The target was Endonuclease V from Bacteroidota, a member of an enzyme family that nicks DNA near deaminated bases. The site spanned two helices, a nearby strand and adjoining loops, and mixed hydrophobic, polar and charged side chains.

Target sequence: MIYAFDSYYYDDKAKTVGIVLDSFTAASPAQVYTEIKEGIEAYEPGAFYKRELPCIASLLQQMPATLPQAIIIDGFVVLDDEGNKGLGGYVFELLEGKVPVIGVAKTDYAGFEQLKRAVLRGESQRPLFVSALGMDIDTAAAHIKSMYGEFRIPQVLKELDTLTKQV

Starting nanobody, 121 residues: QVQLQESGGGLVQAGGSLRLSCAASGRTDSIFSMGWFRQAPGKEREFVAAIWGVDSFTNYADSVKGRFTISRDNAKNTVYLQMNSLKPEDTAVYYCAALAFSESGTIENYWGQGTQVTVSS

Numbering runs sequentially along each chain, without an antibody scheme. All structures and effects on binding were computed, and none was measured. The starting nanobody, which had no reliable predicted pose, was the first baseline.

The first variant combined Gly105Glu and Ile107Leu in CDR3, and predicted binding was weaker. Neither it nor the baseline docked convincingly, so contacts could not explain the drop.

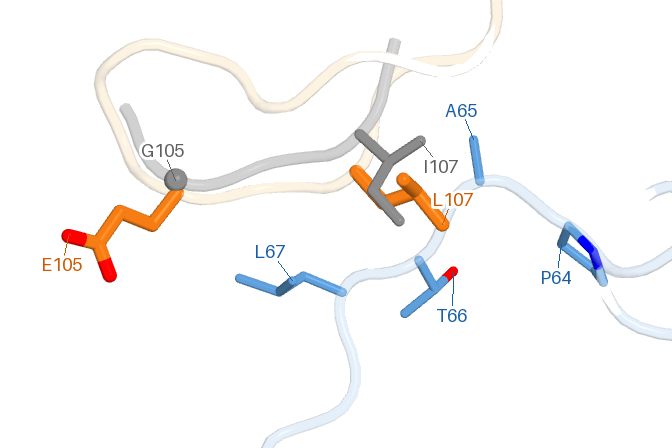
Gly105Glu and Ile107Leu near target residues Pro64 to Leu67, with old side chains gray, new ones orange and the target's residues blue. Here and below, any dashes link polar atoms that lie close in one sampled model; the discussion ignores those that don't recur across predictions.

Pairing Phe32Val in CDR1 with Ile107Leu left predicted binding essentially unchanged. Both swaps kept hydrophobic side chains, and the pose stayed uncertain.

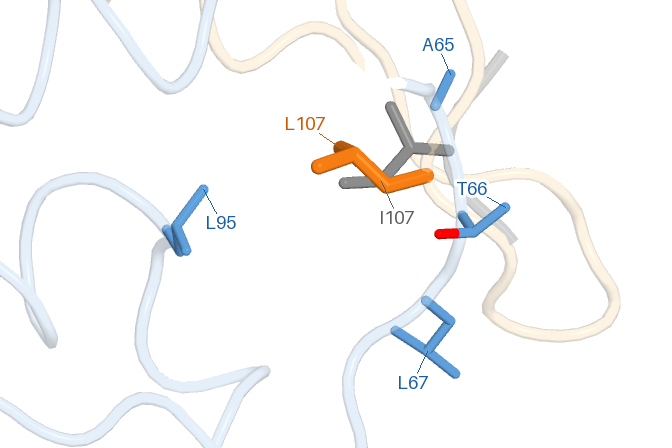
Ile107Leu with target Ala65, Thr66, Leu67 and Leu95.

Ser104Arg, in CDR3, made little difference to predicted binding. The added positive charge brought no dependable pose.

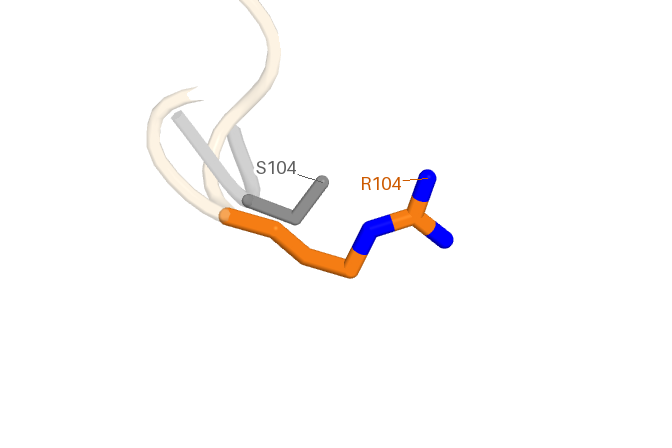
Ser104Arg, with no target residue near enough to draw.

With Gly105Arg, one position along, predicted binding improved. A defined pose appeared, in which Arg105 lay against target Leu67, formed a backbone-to-backbone hydrogen bond with it, and hydrogen-bonded to the backbones of target Pro68 and Lys98. Arginine's long reach and hydrogen-bond donors probably suited these backbone carbonyls, which glutamate could not have bonded in the same way. This variant became the baseline.

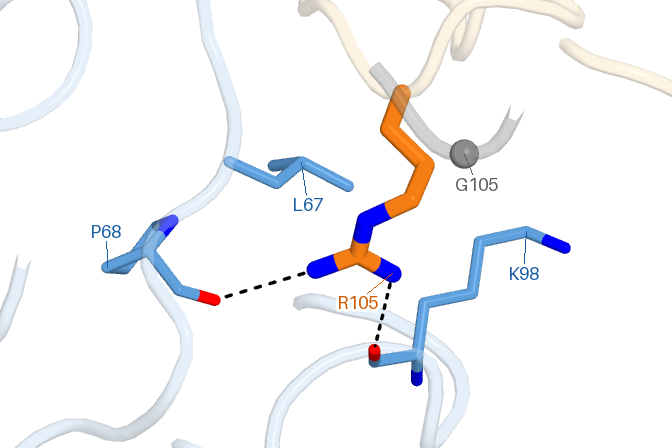
Gly105Arg with target Leu67, Pro68 and Lys98.

Phe32Ala together with the reversion Arg105Gly made predicted binding much weaker. Phe32 had rested on target Leu95 and Glu96, and Arg105 had held the loop around target Leu67. With both shortened the pose dissolved, though their shares of the loss could not be separated.

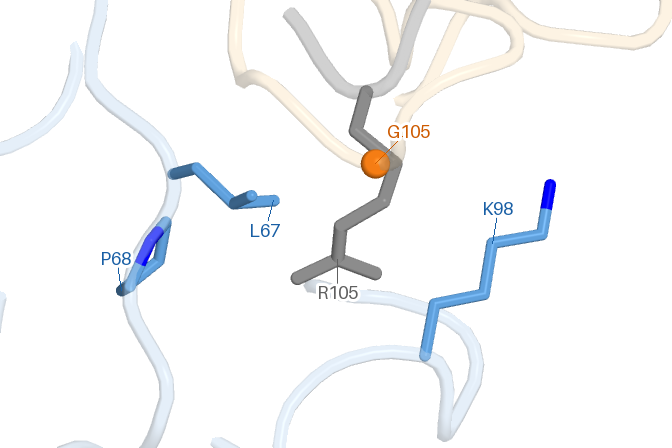
Arg105Gly with target Leu67, Pro68 and Lys98.

Phe32Ile alone sharply reduced predicted binding. The ring's contact with target Leu95 and Glu96 gave way to an uncertain pose even with Arg105 present, so hydrophobicity alone seemed insufficient at position 32 in this background.

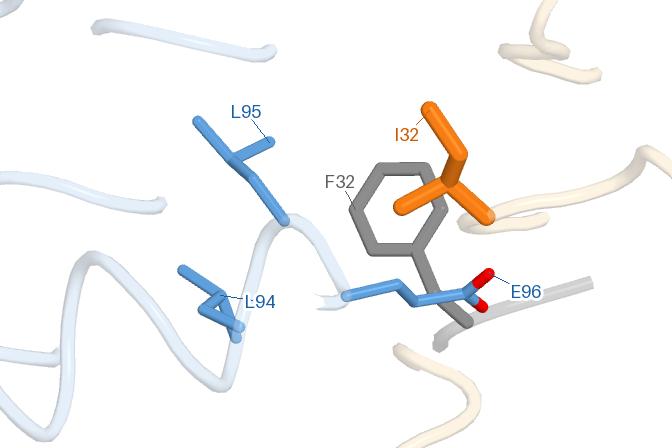
Phe32Ile with target Leu94, Leu95 and Glu96.

A variant with Trp52Val in CDR2 and Thr106Asn in CDR3 was expected to be a far weaker binder. Trp52 had covered target Ala57 and Leu94, Thr106 had leaned on target Thr66, and no reliable pose survived. Losing a large ring between the helices was a plausible cause, but neither swap was tested alone.

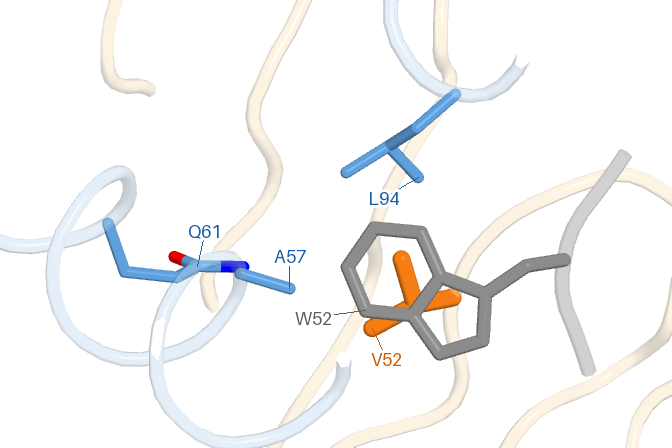
Trp52Val with target Ala57, Gln61 and Leu94.

Asp55Leu in CDR2 and Asn109Arg in CDR3 gave much stronger predicted binding. Asp55 had sat close to the like-charged target Glu93, whereas Leu55 packed against Glu93 and Leu94, presumably replacing repulsion with nonpolar contact. Asn109 had lacked a steady partner, while Arg109 hydrogen-bonded to the backbone of target Gln61. Elsewhere, Arg105 lost its bond to target Pro68, and Ile107 its backbone bond to target Ala65. Both swaps were carried into the new baseline.

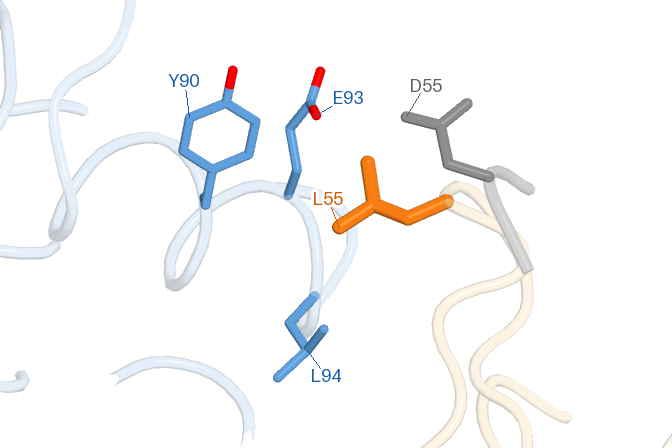
Asp55Leu with target Tyr90, Glu93 and Leu94, the old binder overlaid on the new pose.

Predicted binding fell steeply with Phe32Tyr and Ile107Leu. Phe32 had contacted target Leu95 and Glu96, and Ile107 target Ala65 and Leu67, but the variant had no trustworthy pose. Either the added hydroxyl or the shifted branch point might have spoiled the fit.

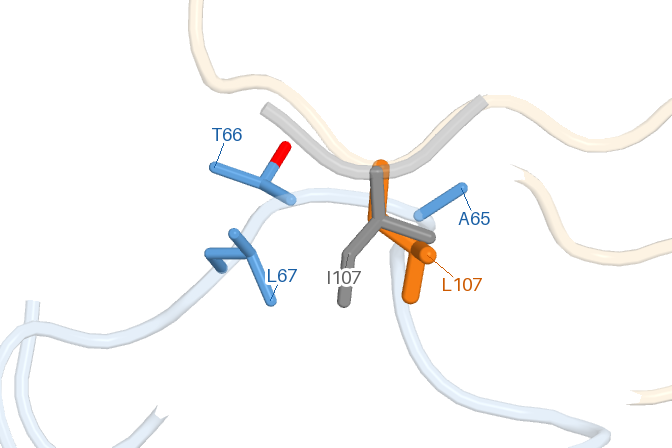
Ile107Leu with target Ala65, Thr66 and Leu67.

The CDR3 swaps Phe101Lys and Thr106Ile greatly reduced predicted binding. Phe101 had packed against target Leu67, Leu95, Glu96 and Lys98, while Lys101 kept only Lys98, a like charge. Position 106 merely grazed the target before and after, so the lost aromatic cover was the likelier cause. Framework Asp62 also left target Lys37, and new contacts from binder Phe32, Asn59 and Arg109 did not compensate.

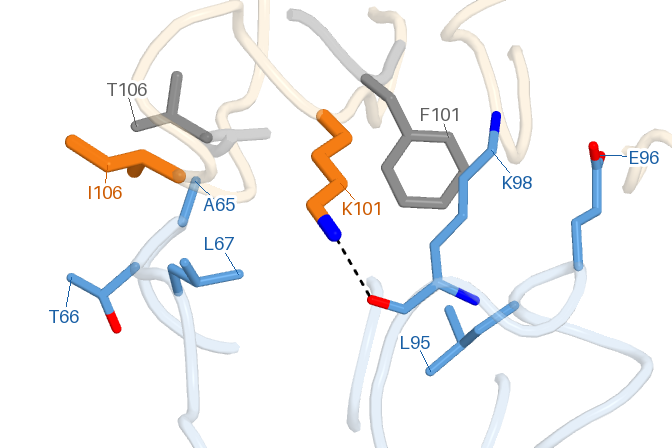
Phe101Lys and Thr106Ile with target Ala65 to Leu67, Leu95, Glu96 and Lys98.

Val54Arg, in CDR2, left predicted binding about where it was. Val54 had packed against target Glu96, but Arg54 only brushed it, forming no salt bridge despite the opposite charges. Binder Phe101 also lost touch with Glu96, and the baseline stayed.

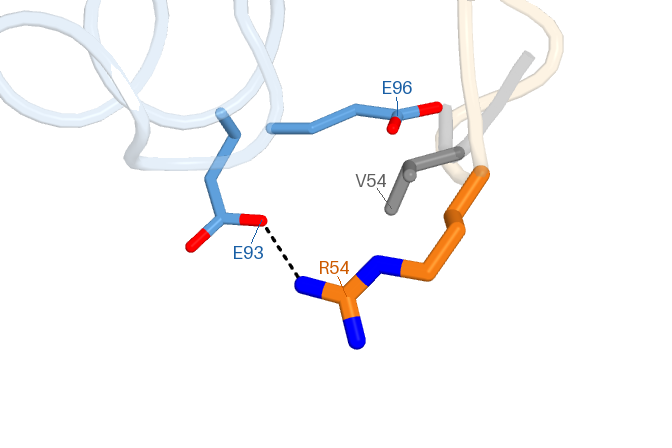
Val54Arg with target Glu93 and Glu96.

Arg109Phe was expected to be a weaker binder. The ring could not replace arginine's hydrogen bond to the target Gln61 backbone and hardly reached that residue. Binder Ser33 lost its own bond to Gln61, Trp52 left target Leu60, and Asp62 approached the like-charged target Glu38. Arg105 regained backbone bonds to target Leu67 and Pro68, apparently without making up the deficit.

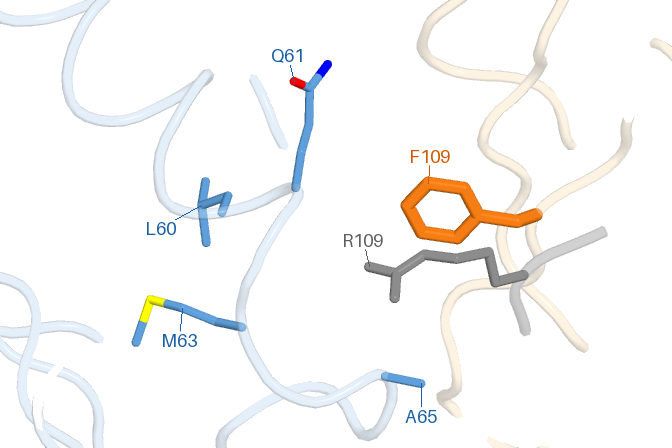
Arg109Phe with target Leu60, Gln61, Met63 and Ala65.

With Ile107Gln, predicted binding was far weaker. Gln107 retained isoleucine's contacts with target Ala65 and Leu67, added Thr66, and hydrogen-bonded to the backbone of target Pro64. These contacts did not explain the loss, although burying a polar amide against a largely nonpolar stretch may have been costly.

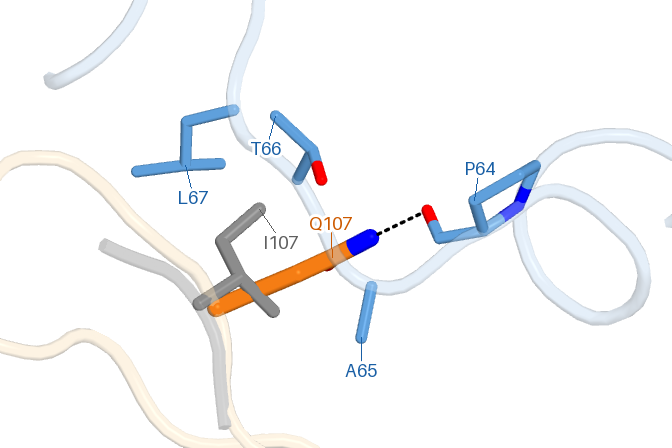
Ile107Gln with target Pro64, Ala65, Thr66 and Leu67.

Combining Asn59Glu in CDR2 with Arg109Gly reduced predicted binding substantially. Asn59 had skimmed target Pro54, Ala57 and Ser58, whereas Glu59 packed against Pro54 and formed a salt bridge with target Lys37. Gly109, however, lost the bond to target Gln61. Binder Ser33 and Phe47 also let go of Gln61 and Trp52 left target Leu60, while Leu99 and Arg105 gained contacts. The resemblance to Arg109Phe suggested that removing arginine contributed, leaving the value of Glu59 unresolved.

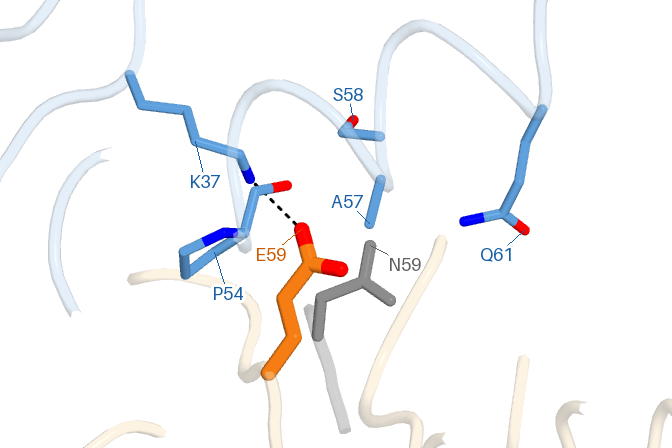
Asn59Glu with target Lys37, Pro54, Ala57, Ser58 and Gln61.

Phe32Val with Val54Arg gave stronger predicted binding. Val32 kept the contacts with target Leu95 and Glu96, and Arg54 packed against Glu96 as valine had, so the contacts offered no clear reason. Since Val54Arg alone had been neutral, the gain probably depended on Val32, by itself or through the pairing. Both swaps were kept.

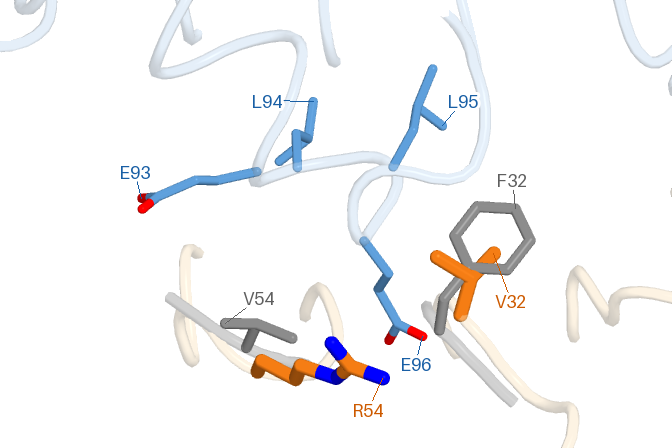
Phe32Val and Val54Arg with target Glu93, Leu94, Leu95 and Glu96.

That variant was the best overall, with a confidently modelled interface and far stronger predicted binding than the start. It carried Phe32Val, Val54Arg, Asp55Leu, Gly105Arg and Asn109Arg.

Final sequence: QVQLQESGGGLVQAGGSLRLSCAASGRTDSIVSMGWFRQAPGKEREFVAAIWGRLSFTNYADSVKGRFTISRDNAKNTVYLQMNSLKPEDTAVYYCAALAFSESRTIERYWGQGTQVTVSS

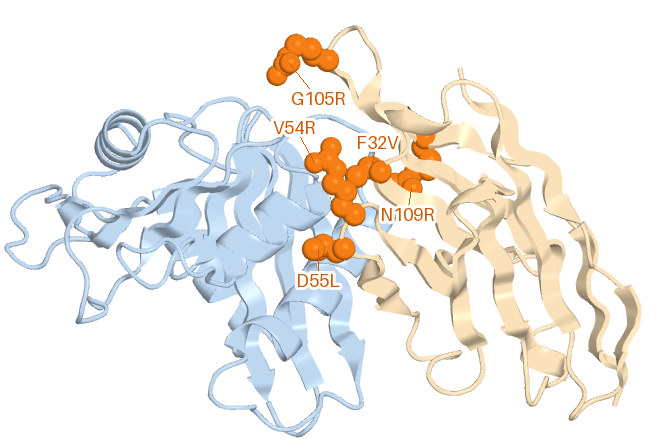
The final complex, with the target pale blue, the binder pale orange and side chains that differ from the start as orange spheres.

The predictions favored a binder that surrounded target Gln61, with hydrogen bonds from Ser33 and Arg109 and packing from Phe37, Phe47, Ala50 and Trp52. They also favored hydrophobic cover across the helices: Trp52, Leu55 and Phe57 converged on target Leu94, while Phe101 bridged target Leu67 and Leu95. Nonpolar Ile107 suited the target's Ala65 to Leu67 loop, and framework Asp62 formed a salt bridge with target Lys37. Arginine at 105 had first established the pose, although it showed no steady contact in the final model. Position 32 appeared sensitive to context, with valine favored alongside Arg54 but isoleucine disfavored in an earlier background.

The predictions argued against glutamine at 107 and against losing the long hydrogen-bond donor at 109. Less certainly, because those swaps came in pairs, they argued against an acid at 55 beside target Glu93 and against giving up the aromatic rings at 52 and 101.